# Editing a minibinder against celery non-specific lipid-transfer protein 2

The target is non-specific lipid-transfer protein 2 from Apium graveolens var. rapaceum.

Target sequence: ATCSAVQLSPCLAAITKNTPPSAACCNKLKEQKPCLCGYLKDPNLKNYVNSPGARKTASSCGVALKC

Starting binder: DEDEEEDEAEEEGLSAADRRIYRRVRRRIRRIIRRAIRNREGPNRVDGKLFRFLMRVAEFLGGKSQELMDKIIRLAERRLRRFKRRFRRRARRQ

Backbone model:
Amino acid sequence: ATCSAVQLSPCLAAITKNTPPSAACCNKLKEQKPCLCGYLKDPNLKNYVNSPGARKTASSCGVALKC
Amino acid sequence: DEDEEEDEAEEEGLSAADRRIYRRVRRRIRRIIRRAIRNREGPNRVDGKLFRFLMRVAEFLGGKSQELMDKIIRLAERRLRRFKRRFRRRARRQ
């Protein structure tokens, strides 16, 4: 369901520390997959969601950060 | 009240320095929520502002205090849930 960027908080460690994402992080990314394009287009979020750490995290979870 | 009790419980076990950071972060989150209420911002905008702020806190901590970071995440989640309930009640009455 409902899109919530805060629900991606289990990914914060992986995004900021360049560590492997936890299962909780990957599960949340997969749940939010329909929302990711919206985050990428949001001027307040795009720099954070499109960061090198965020892209590496999504890749490790097998989730494409695409519109 | 309920938030104060949960905040006090979360502060247990934190070093003095980490408690200071937790309290500063709490003040900032309260400010975000108060402004959102005052400006009638919707839940999606508040969600984004809180996540952006959590990212900044995570970058600042650099992984040094994962327990503190987890407590800060729970704090933000609690406040976002309360905001969403308040927002829904107001929308139903209009």

Nothing here is measured in a lab: every structure is modelled, and every outcome is a computed judgement of the interface.

## Phe51→Asn/Ala58→Glu

The mutant Phe51→Asn/Ala58→Glu is predicted to bind much more weakly than the starting design, our first baseline. In the binder's third helix, Phe51 lies against the target's Ala5, Val6, Leu8 and Leu12. The smaller, polar Asn loses both leucines, though it reaches target Tyr48. Glu58 adds packing and a salt bridge to target Lys17. The lost hydrophobic contact probably outweighs these gains, but the two edits cannot be separated. Neither is kept.

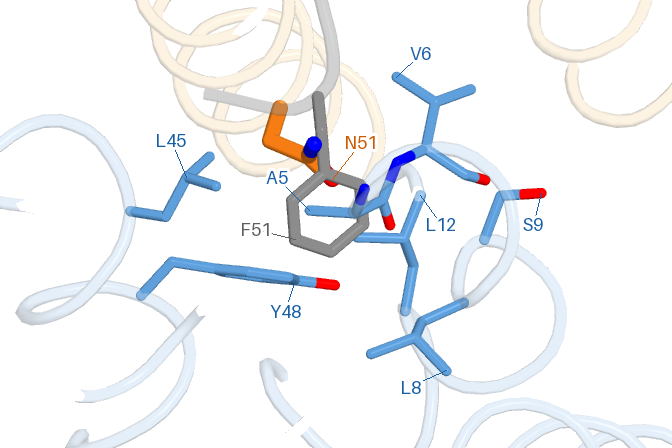
Phe51→Asn, with the old side chain gray, the new one orange and target residues, including Ala5, Val6, Leu8 and Leu12, blue. In every panel, a dashed line is a polar contact in that particular model; only those that persist from model to model count as bonds in the text.

## Met55→Tyr

Met55→Tyr outperforms the baseline in silico by a wide margin. Met55, one turn along from Phe51, touches the target's Leu12, Ile15 and Tyr48. Tyr keeps all three and adds Thr16. Its broad ring plausibly covers this largely nonpolar surface better than a flexible chain, and the gain comes even though binder Arg56 loses its hydrogen bond to target Tyr48. This mutant becomes the baseline.

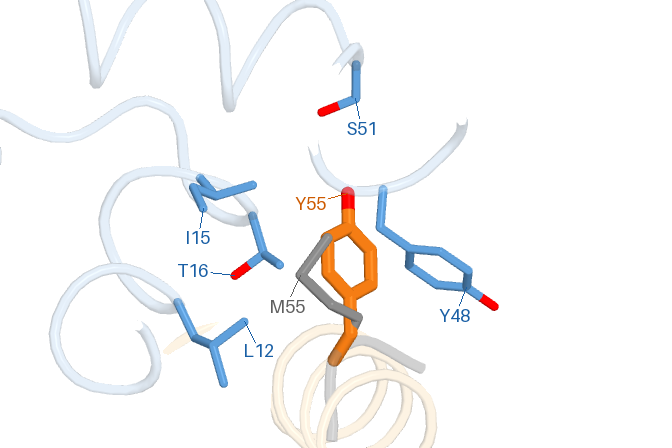
Met55→Tyr beside the target's Leu12, Ile15, Thr16 and Tyr48.

## Leu54→Val/Ile73→Met

Together, Leu54→Val and Ile73→Met are expected to hurt badly. Leu54 only grazes the target's Val6, Ser9 and Leu12, and the shorter Val no longer reaches Val6. In the fourth helix, Met73 rests on target Ser9 just as Ile did. Such small contact changes do not explain the drop. The baseline stays.

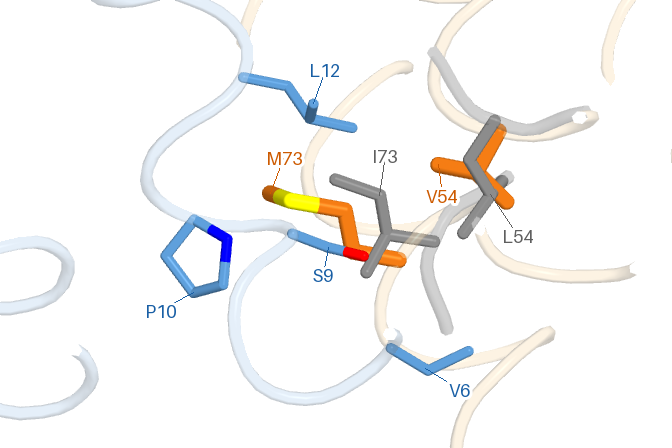
Leu54→Val/Ile73→Met near the target's Val6, Ser9 and Leu12.

## Asp47→Ala/Glu59→Ala

With Asp47→Ala/Glu59→Ala, predicted binding is far weaker. The binder's Asp47 hydrogen-bonds to the target's Ser4 and to the backbone of Ala5 and Val6. These residues begin a helix, where exposed backbone NH groups welcome a carboxylate. Ala cannot make those bonds. Since Ala59 still touches target Thr16, position 47 is the likelier cause. Both edits are dropped.

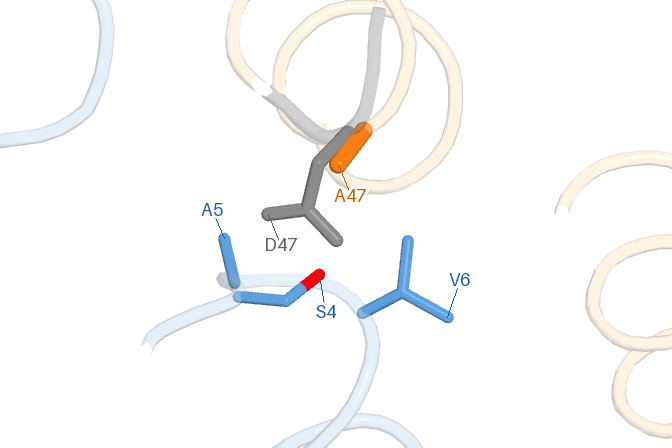
Asp47→Ala at the target's Ser4, Ala5 and Val6.

## Gly63→Glu

Gly63→Glu leaves predicted binding essentially unchanged. This binder loop position goes from brushing the target's Lys17 to packing against it, but the opposite charges form no salt bridge. A peripheral contact like this seems to add little, and Gly stays.

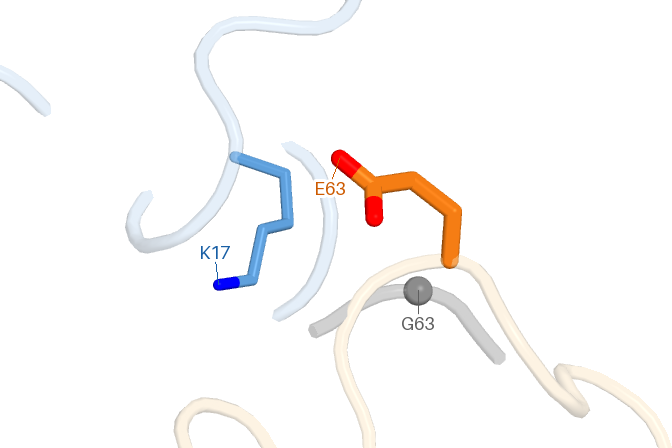
Gly63→Glu next to the target's Lys17.

## Asn44→Asp/Gly48→Pro

The mutant Asn44→Asp/Gly48→Pro performs about as well as the baseline in silico. The binder's Asn44 scarcely meets target Cys3, and Asp has no lasting contact. Pro48 settles against target Leu45, which Gly only skims, and binder Phe51 now reaches that leucine too. The added packing brings no net gain, so the pair is left behind.

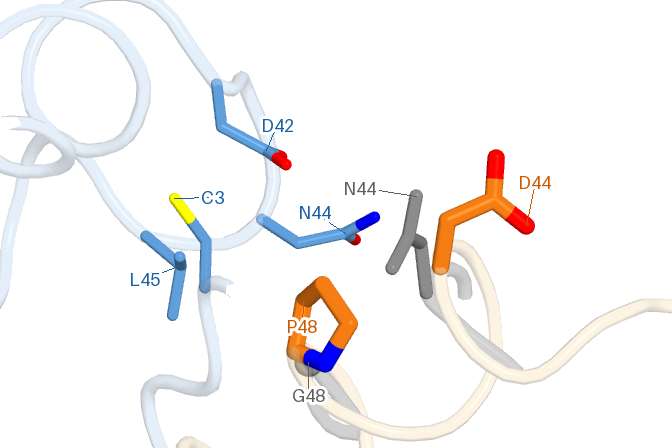
Asn44→Asp/Gly48→Pro with the target's Cys3, Asp42, Asn44 and Leu45.

## Gly48→Ser/Phe51→Asp

Gly48→Ser/Phe51→Asp severely underperforms in silico. The mutant cannot be placed on the target with confidence, so its contacts are unknown. In the baseline, Gly48 lies near target Leu45 and Phe51 covers a hydrophobic patch. Putting a charge on that patch would be costly, which fits the earlier result with Asn51, although Ser48 may contribute. The baseline is retained.

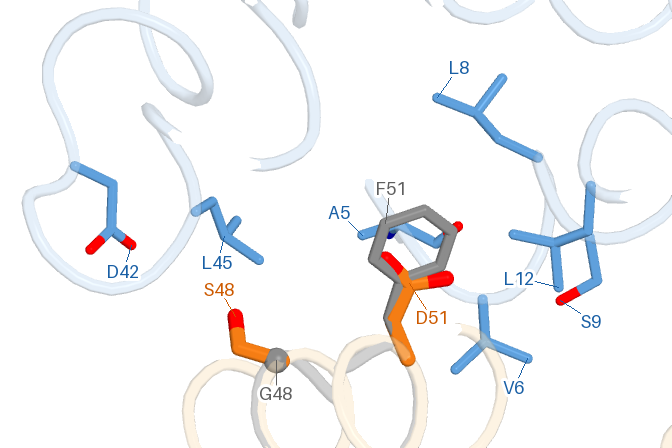
Gly48→Ser/Phe51→Asp laid onto the baseline's pose, near the target's Val6, Leu8, Leu12 and Leu45.

## Leu50→Phe

Leu50→Phe is expected to make little difference. Both side chains make only glancing contact with the target's Val6, so the larger ring apparently finds no more surface to cover. Binder Arg56 regains its hydrogen bond to target Tyr48 without evident benefit. Leu stays.

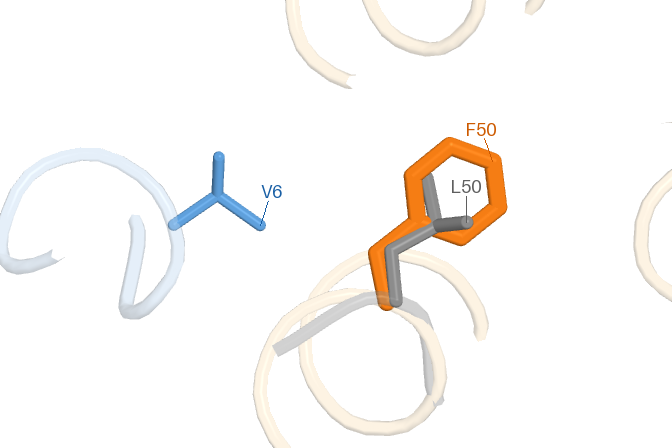
Leu50→Phe near the target's Val6.

## Gly48→Ala/Met69→Phe

The mutant Gly48→Ala/Met69→Phe is predicted to bind more tightly. Two faint contacts become real packing: Ala48 against the target's Leu45, and Phe69, from the fourth helix, against its Leu12. Binder Phe51 also picks up Leu45. Both edits add nonpolar surface against leucines, and Ala favors a helix more than Gly does, but neither edit can claim the gain alone. Both enter the baseline.

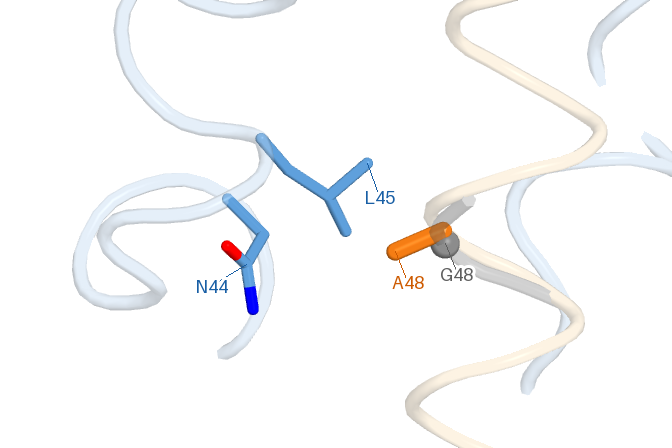
Gly48→Ala beside the target's Asn44 and Leu45.

## Glu59→Val

Predicted binding holds steady with Glu59→Val. Val leans on the target's Thr16 as Glu does, suggesting that this contact needs no charge. It also supports Asp47→Ala as the main problem in the earlier double alanine mutant. Glu is retained.

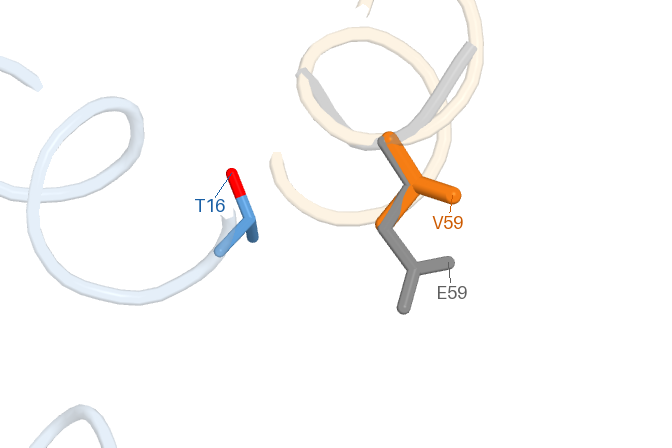
Glu59→Val against the target's Thr16.

## Asp47→Glu/Tyr55→Ala

Asp47→Glu/Tyr55→Ala is expected to hurt greatly. The longer Glu preserves the hydrogen bonds to the target's Ser4 and the Ala5 and Val6 backbone. Ala55 still touches target Leu12 and Tyr48 but loses Thr16, and a methyl group covers far less than a ring. Given the earlier gain from Tyr55, its removal is the natural suspect, though Glu47 may also fit less well. Neither edit is kept.

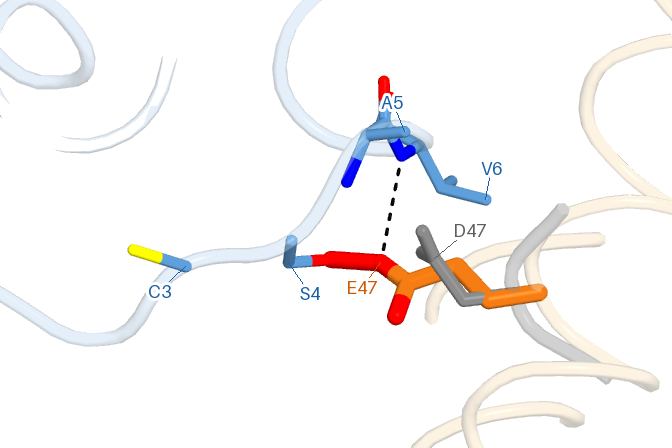
Asp47→Glu at the target's Ser4, Ala5 and Val6.

## Asp47→Ser/Lys84→Tyr

The mutant Asp47→Ser/Lys84→Tyr falls far below the baseline in silico. Ser47 makes hydrogen bonds to the same target residues as Asp, but lacks the charge and no longer packs on Ala5. In the fourth helix, Lys84 lightly touches the target's Thr2 and Ser4, while Tyr has no consistent partner. A neutral hydroxyl may be a poorer match for the start of a helix, but either edit could be responsible. The baseline stands.

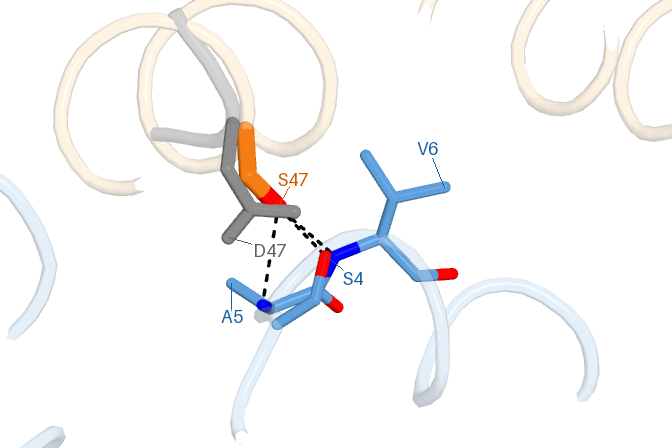
Asp47→Ser facing the target's Ser4, Ala5 and Val6.

## Arg52→Ile/Leu54→Lys

Much weaker binding is predicted for Arg52→Ile/Leu54→Lys. Ile52 keeps Arg's contact with the target's Tyr48 and adds its Asn44. Lys54 trades light contacts with target Val6, Ser9 and Leu12 for a hydrogen bond to Ser9. These changes offer no clear explanation. Both mutants that replace Leu54 fare badly, so it may matter more than its contacts suggest, but each carries a second edit. The pair is discarded.

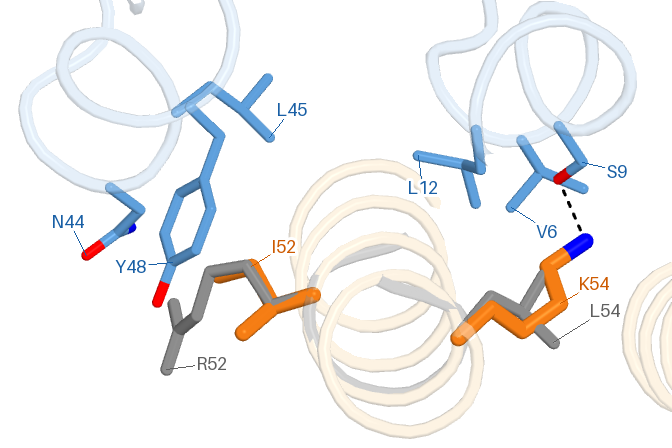
Arg52→Ile/Leu54→Lys among the target's Ser9, Leu12, Asn44 and Tyr48.

## Arg45→Gly/Ala48→Thr

Arg45→Gly/Ala48→Thr is expected neither to help nor to hurt. Binder Arg45 has only a marginal contact with the target's Asn44, which Gly gives up. Thr48 keeps the packing on target Leu45 and extends it to Asn44. Position 48 seems to have room for several small side chains. The baseline is unchanged.

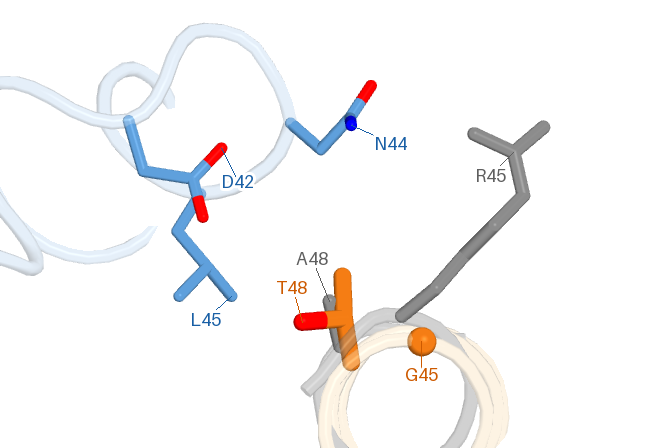
Arg45→Gly/Ala48→Thr near the target's Asn44 and Leu45.

## Asp47→Val

On its own, Asp47→Val is predicted to bind far more weakly. Val packs against the target's Ser4, Ala5 and Val6, but every hydrogen bond from this position disappears. This single edit isolates the importance of Asp47, and suggests that nonpolar contact cannot replace its polar bonds. Asp stays.

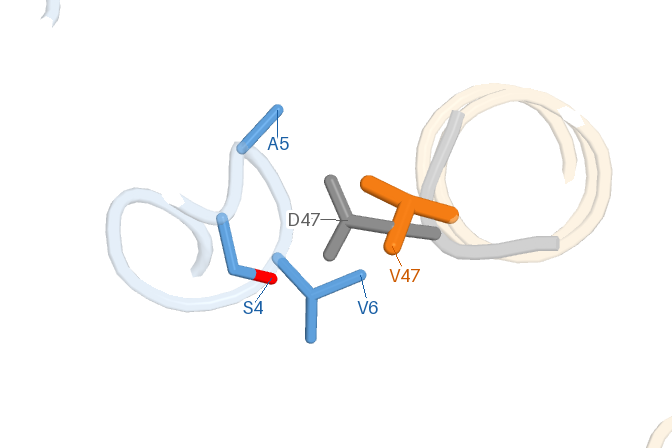
Asp47→Val against the target's Ser4, Ala5 and Val6.

## Glu59→Asp

In silico, Glu59→Asp is on a par with the baseline. Asp keeps the contact with the target's Thr16 and adds a salt bridge to its Lys17. Exposed salt bridges often contribute little because water competes for both charges, which may be the case here. The edit is not adopted.

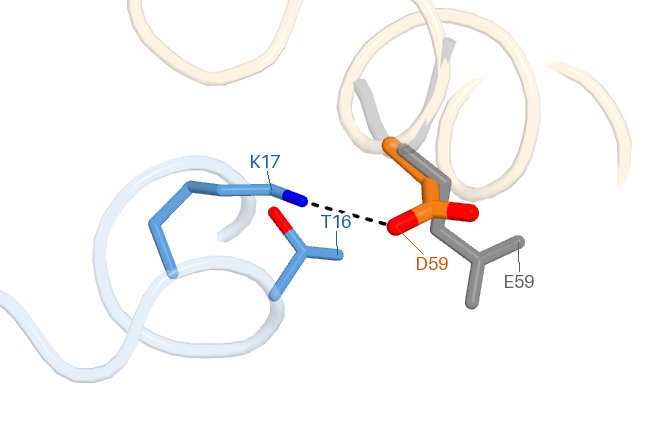
Glu59→Asp beside the target's Thr16 and Lys17.

## The resulting design and what the target favors

The best design carries Gly48→Ala, Met55→Tyr and Met69→Phe. It has a confidently modelled interface and is predicted to bind much more tightly than the starting design.

Final binder: DEDEEEDEAEEEGLSAADRRIYRRVRRRIRRIIRRAIRNREGPNRVDAKLFRFLYRVAEFLGGKSQELFDKIIRLAERRLRRFKRRFRRRARRQ

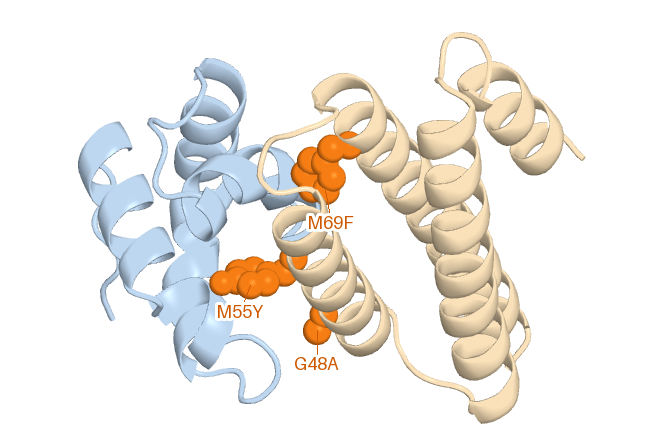
The whole final complex, with the target pale blue, the binder pale orange and the side chains that differ from the start shown as orange spheres.

The predictions favor a polar anchor beside a well-covered hydrophobic patch. The anchor is binder Asp47, bonded to the target's Ser4 and the backbone of Ala5 and Val6. Every mutant replacing it fares much worse, although only Val is tested alone.

On the patch, the predictions favor aromatic rings: binder Phe51 over the target's Ala5, Val6, Leu8, Leu12 and Leu45, and binder Tyr55 over its Leu12, Thr16 and Tyr48. A small side chain at binder position 48 and Phe at 69 are favored as a pair, packing on target Leu45 and Leu12 respectively.

Avoid a nonpolar residue at binder position 47, polar or charged ones at 51, and a very small one at 55. Change Arg52, Leu54, Ile73 and Lys84 with caution, since each is replaced only in double mutants that fare badly. Binder positions 44, 45, 50, 59 and 63 appear tolerant, and reaching the target's Lys17 from 59 or 63 brings no predicted gain.